# Substitutions in a two-helix interface against an AraC effector-binding domain

The target is the AraC effector-binding domain-containing protein from *Pseudoalteromonas*; domains of this family typically sense small molecules for transcriptional regulators. The binder is a 76-residue helical minibinder. All structures and outcomes here are computed: each effect comes from a structure prediction model's scoring of the interface, and none has been tested by experiment.

Target sequence: MEVKTFAPRQVVGISTRTNNHYEQTEGEGHIIQLWQTFNQRYTPLLNQGATLYGIYSHYESDHHGDFKATVATDAAELIAHADKDQALQPQQLNAGRYLSFAAQGEMPQTVIRLWELVWRYFEQTDCPYQRAYLQDIEIYHHSDEVEIAISIL

Starting design: MSEAEERLLRLMRRFLEYFREQEEKYRRSPGGSPSRFKSVRPIFLRFLYFWYSFANQSGNKDFKEKAKRILREFLR

Here is the predicted structure of the unmutated complex.
């Protein structure tokens, strides 16, 4: 766990609007469908080792309200492809302060353990940091490494 | 079935086993609530559907059917 200041980064991706209640109660939610679409249409175009981002942003309020979910990459080959595909939208990983949680291992166990750690950390009494609900990022690095960056005040 | 296809099926079965273990863990643990398990379930499904998509695109019917059965078992 580490406080990080991110520089801005350009990405391209696809997005949907959803909320956690819907995602938890439907068998095939909007986030699942978003990843299915990205993996079907765009992942085959990527070089091995491309970084994938799951981005949660434009929160209506906090994790109880609606938010925008995005699947994106900064891979040059997909950025170049975006001129030919109107569904791929330019987006930005926002600069700012983040509390970063990272781990390496098999998926999905690793990313699930990270989210459990994130939730437990921010639920503790007298937590030193508050979630900003500006932009939260799942970062799938080129190996078994995943990072969850939570925007903080 | 290729060696890669067999590895993917083994991964999907380990995935289902891990899901069942987490489901039981949340049921038994005083700190594990049903709402917390509901929060992780979509993540399990996301990766299961990802791996199933490889099987569904395969020309190998046996591989596709085995992967589909794992997905159905997860959803029940």
């Amino acid at each position: 766990m580490e406080v990080k200041t991110f520089a801005p980064r350009q990405v391209v991706g696809i997005s949907t609007r959803t909320n956690n209640h819907y995602e938890q109660t439907e068998g095939e939610g909007h986030i699942i469908q978003l990843w299915q679409t990205f993996n079907q249409r765009y992942t085959p175009l990527l070089n091995q080792g491309a970084t994938l981002y799951g981005i949660y942003s434009h929160y209506e309020s906090d994790h109880h309200g609606d938010f925008k979910a995005t699947v994106a990459t900064d891979a040059a080959e997909l950025i170049a492809h975006a001129d030919k595909d109107q569904a791929l939208q330019p987006q930005q990983l926002n600069a700012g302060r983040y509390l970063s949680f990272a781990a390496q291992g098999e998926m999905p166990q690793t990313v699930i353990r990270l989210w459990e750690l994130v939730w437990r950390y921010f639920e503790q009494t007298d937590c030193p940091y508050q979630r900003a609900y500006l932009q939260d990022i799942e970062i799938y690095h080129h190996s078994d490494e995943v990072e969850i960056a939570i925007s903080i005040l | 079935m290729s060696e890669a296809e067999e590895r993917l099926l083994r991964l999907m079965r380990r995935f289902l086993e891990y899901f069942r273990e987490q489901e039981e863990k949340y049921r038994r643990s005083p700190g594990g609530s049903p709402s917390r398990f509901k929060s992780v379930r979509p993540i399990f499904l996301r990766f299961l559907y990802f791996w199933y998509s490889f099987a569904n695109q395969s020309g190998n019917k046996d591989f596709k059917e085995k992967a589909k059965r794992i997905l159905r078992e997860f959803l029940r």

The starting design lays its first two helices on the target. The binder's helix 2 supplies most of the contacts. Its V40, I43 and F44 meet target I112, with W115 and W119 nearby; F44, F47 and W51 rest on P108; L45, R46 and Y49 reach I32. On helix 1, F15 covers P108, Y18 lies on Q109, and Y26 hydrogen-bonds to E116. Three binder arginines pair with target acids: R14 with E106, R36 with E123, and R46 with E138. The site is therefore a greasy strip with acidic residues around it. Each candidate below modifies the working design, which is the best design so far.

## 1. R14Y, R36V, W51L

Once the R14Y, R36V, W51L variant is considered, binding to the target is expected to decrease greatly relative to the working design, which stays unchanged. R14 and R36 form salt bridges with target E106 and E123, while W51 covers P108. With all three replaced, the model no longer places the binder confidently, so there are no new contacts to read. Loss of two positive charges facing acids is a plausible cause, but the three substitutions are not separated.

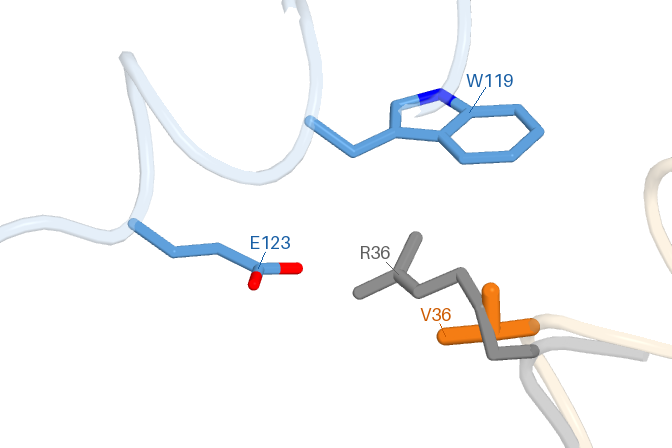
Close-up of R36V on the earlier design's pose, with the old side chain gray, the new one orange, and target residues W119 and E123 blue. These views use one predicted model apiece and draw its polar contacts as dashes; a bond that most other predictions lack is treated as absent in the text.

## 2. F15M

Shown here is the binder carrying F15M, which is predicted to outperform the working design in binding the target; M15 is carried forward. On helix 1, F15 rests on target P108, and M15 does the same without an aromatic ring. Nearby, binder L11 gains contact with E106, while W51 loses its contact with P108. The inference is that this spot needs a nonpolar side chain but not a ring.

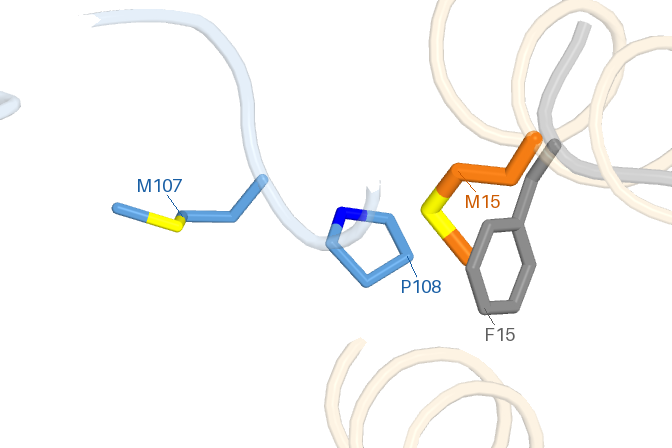
Close-up of F15M beside target residues M107 and P108.

## 3. F47Y

Benchmarked against the working design, the F47Y variant is predicted to rank lower for binding, and F47 is retained. This helix 2 phenylalanine touches target M107, P108, V111 and Y140; the tyrosine keeps only M107 and P108. L11 also leaves E106, and F44 leaves P108. The added hydroxyl makes the side chain more polar, which may cost some nonpolar packing in this version of the binder.

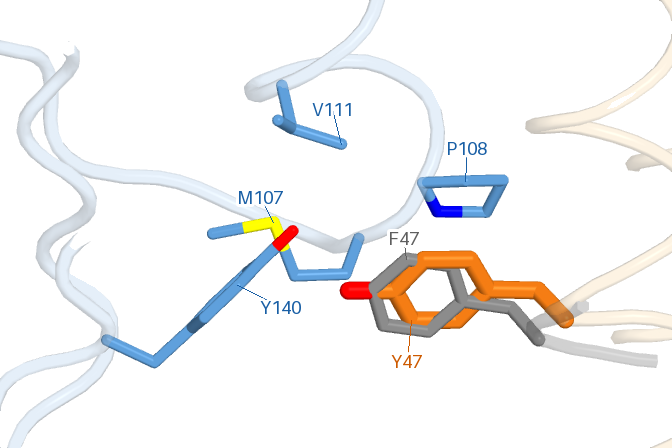
Close-up of F47Y with target residues M107, P108, V111 and Y140.

## 4. L45R

Owing to L45R, the complex is predicted to weaken severely, and L45 stays. In the working design, this helix 2 leucine fits against target G27 and I32. With arginine there, the model finds no binding arrangement it trusts. As the only substitution, it carries the whole effect: a long, charged side chain appears unsuited to a place where a leucine meets an isoleucine.

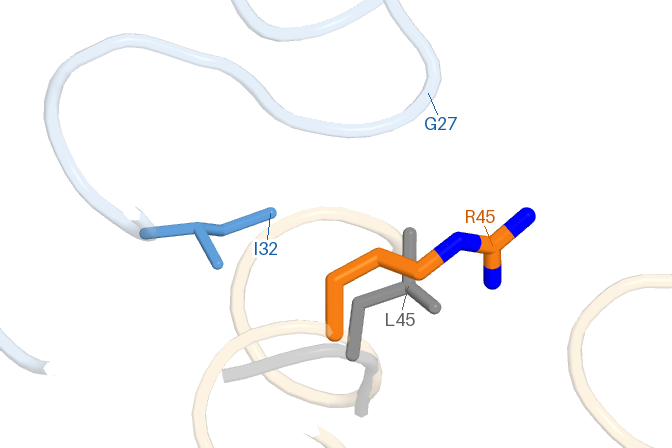
Close-up of L45R on the earlier design's pose, with target residues G27 and I32.

## 5. Y18F, S35R, F47Y

Once the Y18F, S35R, F47Y variant is considered, binding is expected to decrease relative to the working design, so none of the three is kept. Y18 gives up its hydrogen bond to target R113, though F18 adds I112 to its contacts with Q109 and R113. Residue 35 has no steady contact before or after. Y47 keeps M107, P108 and V111 but loses Y140. F47Y also lowers the prediction alone, so it may contribute here; the other two remain unresolved.

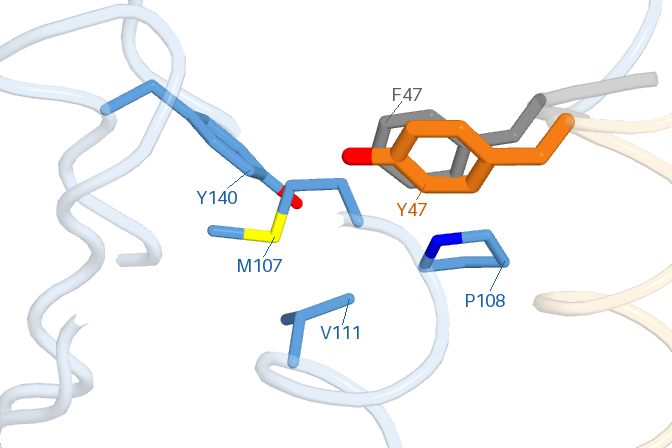
Close-up of F47Y with target residues M107, P108, V111 and Y140.

## 6. L11F, R41I, I43K, F44Q

Shown here is the binder carrying L11F, R41I, I43K and F44Q, which is predicted to underperform the working design by a wide margin; the working design stands. L11 touches target E106, and R41 only grazes G27. I43 packs against I112 and W115, and F44 against P108 and I112. The variant has no reliable predicted placement. Putting a charge and a polar amide into this nonpolar patch is a likely problem, though the set cannot be divided.

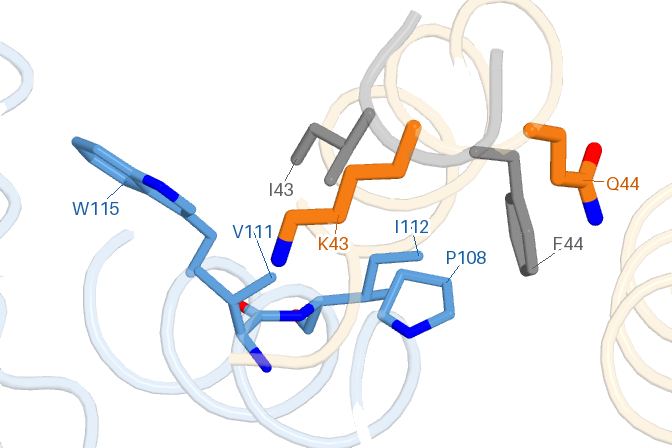
Close-up of I43K and F44Q on the earlier design's pose, with target residues P108, V111, I112 and W115.

## 7. R14K, K25Y, R36A, L45F

Benchmarked against the working design, the R14K, K25Y, R36A, L45F variant is predicted to rank far lower for binding, and nothing is carried forward. R14 pairs with target E106; R36 pairs with E123 despite the like charge of nearby R120. K25 makes only marginal contact with E116, and L45 sits on G27 and I32. The predicted pose is again unreliable. R36A removes a charge opposite an acid and L45F adds bulk, but neither can be singled out.

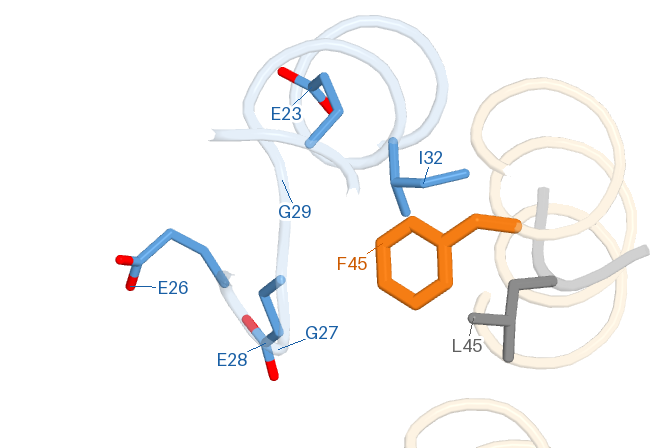
Close-up of L45F with target residues E23, E26, G27, E28, G29 and I32.

## 8. L11Y, P42M, F47Y

Owing to L11Y, P42M and F47Y, the complex is predicted to strengthen, and all three join the working design. Y11 stays on target E106 and its side chain hydrogen-bonds to the backbone of M107. Residue 42 moves from Q24 to the nonpolar pair I31 and I32. Y47 retains M107 and P108 but loses V111 and Y140. K25 gains a salt bridge with E116, while V40 leaves E116 and I43 leaves W115. The new contacts at 11 and 42 may outweigh the losses at 47, but the shares are unknown.

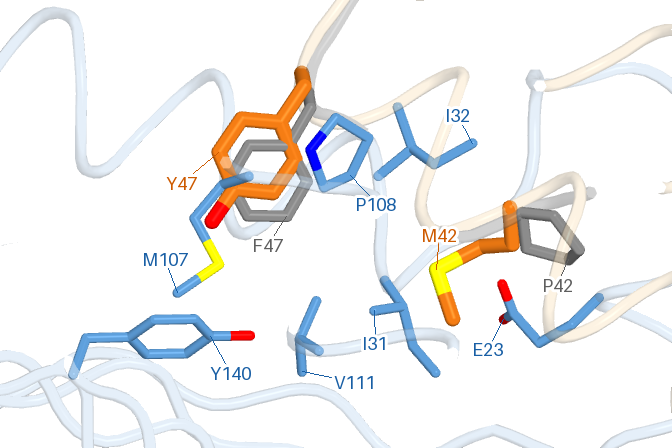
Close-up of F47Y and P42M with target residues E23, I31, I32, M107, P108, V111 and Y140.

## 9. Y11F, Y26W, Y47L

Once the Y11F, Y26W, Y47L variant is considered, binding is expected to decrease greatly relative to the working design, which is kept. Y11 contacts target E106 and the M107 backbone, Y26 hydrogen-bonds to E116, and Y47 covers M107 and P108. No dependable pose remains to show what replaces them. All three substitutions remove a tyrosine hydroxyl, but which loss matters is not resolved.

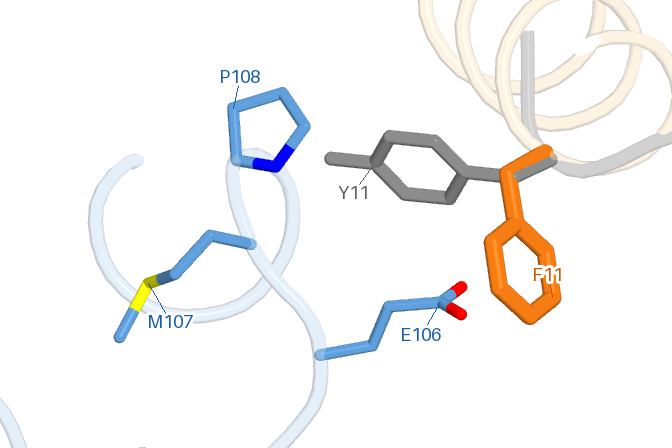
Close-up of Y11F on the earlier design's pose, with target residues E106, M107 and P108.

## 10. K38S, R41A, L75R

Shown here is the binder carrying K38S, R41A and L75R, which is predicted to fall far short of the working design; none is kept. S38 still touches target Q24, as K38 does. A41 loses only a marginal contact with G27, and residue 75, on helix 3, has no steady contact either way. M42 even gains E23. These contacts do not explain so large a drop.

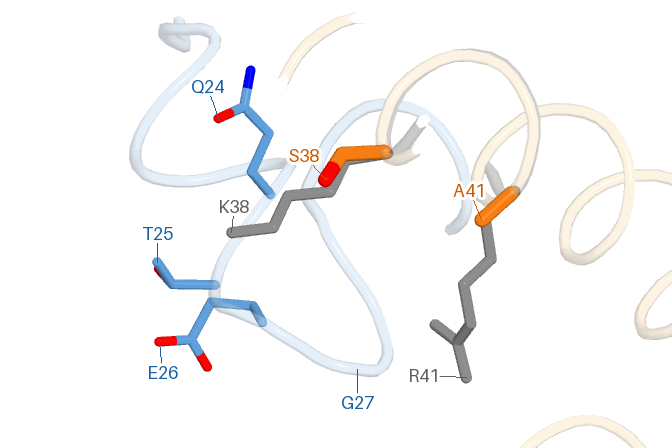
Close-up of K38S and R41A with target residues Q24, T25, E26 and G27.

## 11. S35R

Benchmarked against the working design, the S35R variant is predicted to rank about equally for binding, and S35 is retained. The serine, at the start of helix 2, only brushes target Q24. R35 packs there and its backbone hydrogen-bonds to Q24, while K38 gains a hydrogen bond to the Q24 backbone. The extra contacts bring no clear predicted benefit.

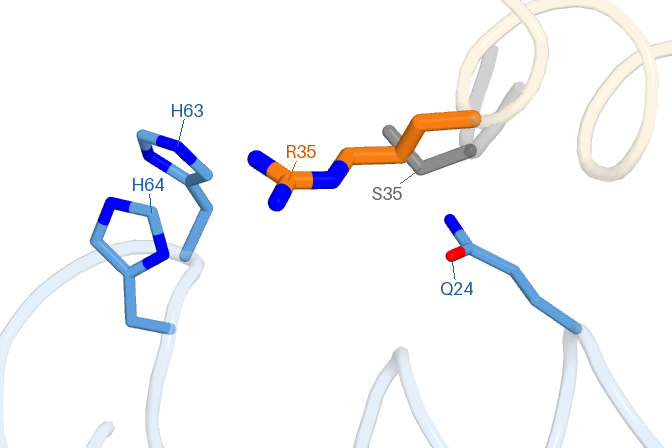
Close-up of S35R with target residues Q24, H63 and H64.

## 12. M15A, Y18F, Q22E, I70L

Owing to M15A, Y18F, Q22E and I70L, the complex is predicted to strengthen, and all four are carried forward. A15 leaves only light contact with target P108 and Q109. F18 extends from Q109 to I112 and R113, a nonpolar gain that may help. E22 lies near E116, an unfavorable pairing of like charges, and residue 70 has no steady contact. I43 regains W115 and W51 regains P108, while F44 loses I112. The benefit belongs to the set.

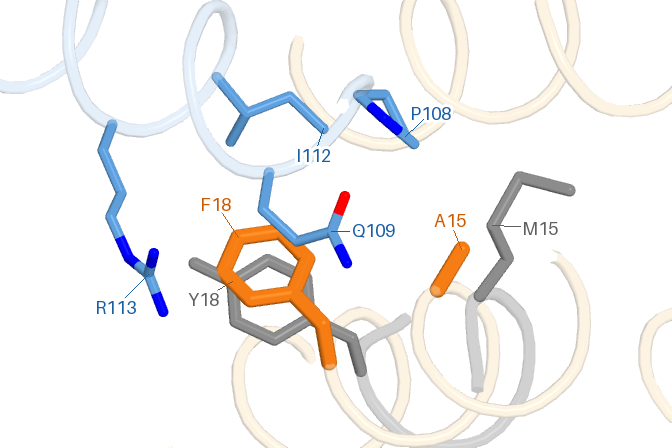
Close-up of Y18F and M15A with target residues P108, Q109, I112 and R113.

## 13. A15M, Y26H, S35D, Y49I

Once the A15M, Y26H, S35D, Y49I variant is considered, binding is expected to decrease greatly relative to the working design, which remains in place. M15 packs on target P108 again, but H26 only skims E116 where Y26 hydrogen-bonds. D35 loses the backbone hydrogen bond to Q24, and I49 keeps E28 and Q36 but not I32. M42 gains I31; S39 loses its hydrogen bond to Q24, and F44 and W51 leave P108. The broad loss of contacts fits the result without identifying one cause.

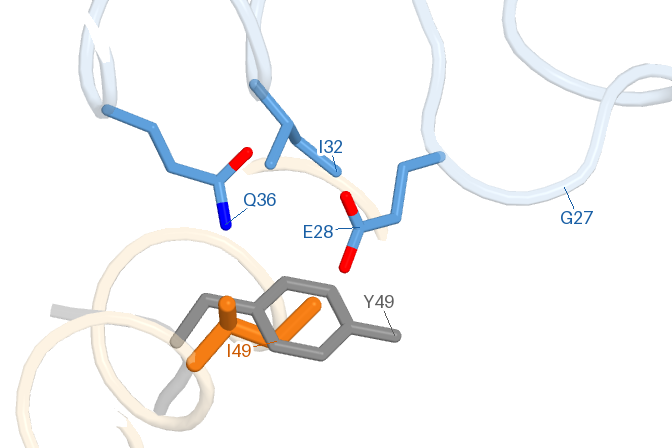
Close-up of Y49I with target residues G27, E28, I32 and Q36.

## 14. F18Y, E22D, K38A, S39Y

Shown here is the binder carrying F18Y, E22D, K38A and S39Y, which is predicted to underperform the working design by a wide margin; all four are dropped. Y18 gains a hydrogen bond to target R113 but loses I112. D22 no longer sits near E116, and A38 still touches Q24. Y39 swaps S39's hydrogen bond to Q24 for bonds to Y56, W115 and E138, and packs on Y56, W115 and W119. Elsewhere, Y11 loses the M107 backbone and I43 loses W115, while M42 gains I31, F44 gains I112 and Y49 bonds to E28. The contact changes are mixed and do not account for the size of the drop.

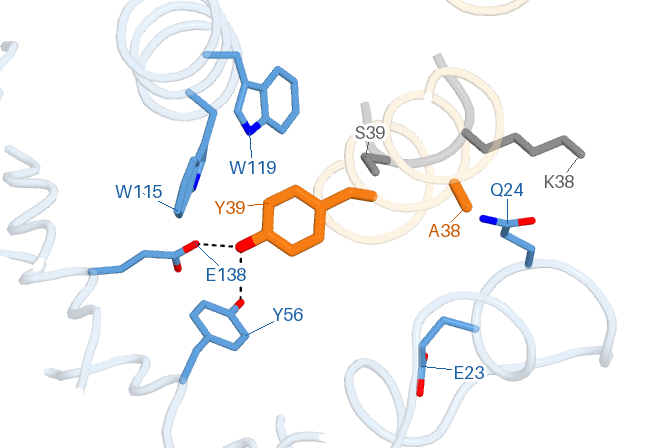
Close-up of S39Y and K38A with target residues E23, Q24, Y56, W115, W119 and E138.

## 15. S35R, I43Q, Y49L

Benchmarked against the working design, the S35R, I43Q, Y49L variant is predicted to rank far lower for binding, and the working design is unchanged. S35's backbone hydrogen-bonds to target Q24, I43 packs on I112 and W115, and Y49 covers E28, I32 and Q36. The variant yields no trustworthy pose. Since S35R alone is nearly neutral in an earlier background, suspicion falls on the other two; a polar glutamine facing I112 and W115 is one plausible fault.

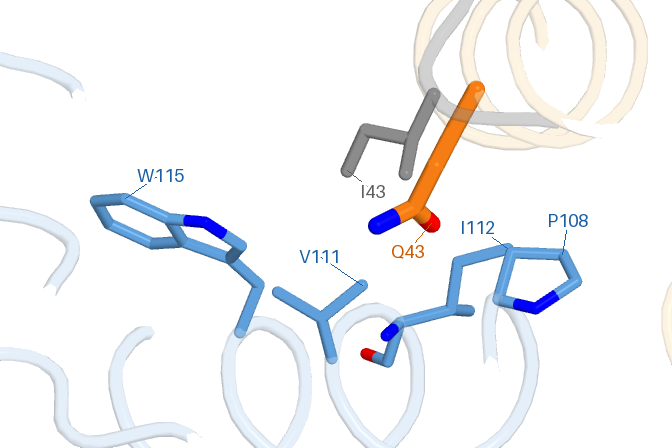
Close-up of I43Q on the earlier design's pose, with target residues P108, V111, I112 and W115.

## 16. Y11F

Owing to Y11F, the complex is predicted to change little in strength, and Y11 is retained. F11 still packs on target E106 but loses the side-chain hydrogen bond to the M107 backbone. As a lone substitution, this suggests that the hydroxyl adds little here.

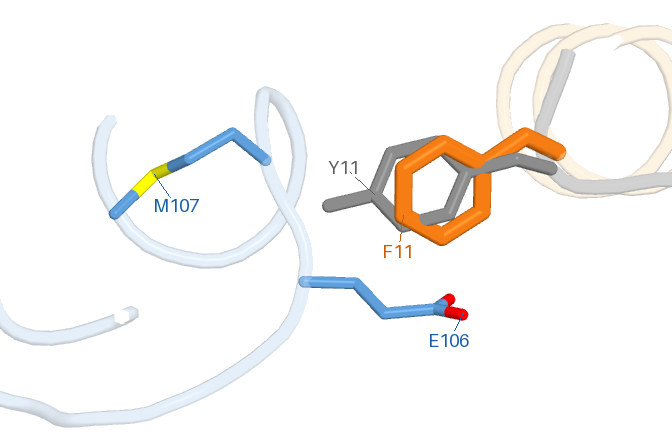
Close-up of Y11F with target residues E106 and M107.

## 17. F18S, E22Q, Y26L, F44Y

Once the F18S, E22Q, Y26L, F44Y variant is considered, binding is expected to decrease greatly relative to the working design, and none is adopted. S18 keeps target Q109 but loses I112 and R113. Q22 grazes I112 and E116, L26 has no steady contact in place of Y26's hydrogen bond to E116, and Y44 adds I112 to P108. Y11 loses both its contacts, and K25 loses its salt bridge with E116. The small, polar serine is a poor replacement for phenylalanine's packing, although the effect is shared among four substitutions.

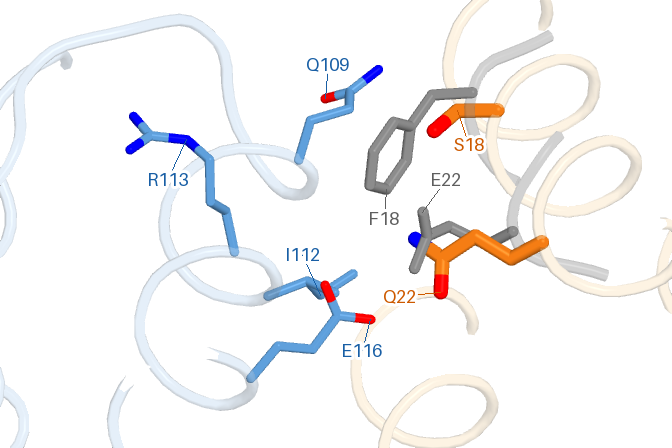
Close-up of F18S and E22Q with target residues Q109, I112, R113 and E116.

## The final design

The overall best is candidate 12, predicted to bind far more strongly than the starting design. It differs by L11Y, F15A, Y18F, Q22E, P42M, F47Y and I70L, and its interface is predicted with confidence.

Final design: MSEAEERLLRYMRRALEFFREEEEKYRRSPGGSPSRFKSVRMIFLRYLYFWYSFANQSGNKDFKEKAKRLLREFLR

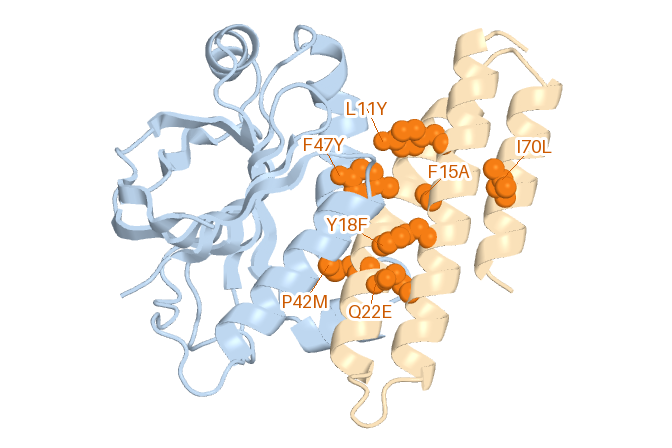
The whole final complex, with the target pale blue, the binder pale orange, and side chains that differ from the start as orange spheres.

## What this target wants from a binder

The predictions favor a nonpolar face on helix 2. Position 45 gives the clearest lesson: leucine suits G27 and I32, and arginine alone is severely damaging. Isoleucine at 43 is favored against I112 and W115; lysine and glutamine appear only in sets that fail badly. Methionine at 42 belongs to a set that improves the prediction by reaching I31 and I32.

Aromatic residues suit several places, with differing certainty. At 11, tyrosine and phenylalanine are nearly equal. At 47, phenylalanine is better in one background, yet tyrosine is part of a later improvement. F18, Y26 and Y49 are worth keeping, though their replacements were never tested alone. Position 15 needs no ring: methionine alone improves on phenylalanine, and alanine arrives in a successful set.

Around this strip, positive charge suits the target's acids: R14 for E106, K25 for E116, R36 for E123 and R46 for E138. Substitutions at the first three appear only in combinations, and R46 is untested. At 35, serine and arginine perform alike. The main things to avoid are charge at 45, polar side chains at 43, and trading away several anchors at once. Added contacts alone are a poor guide, since some candidates gain them and still fall far behind.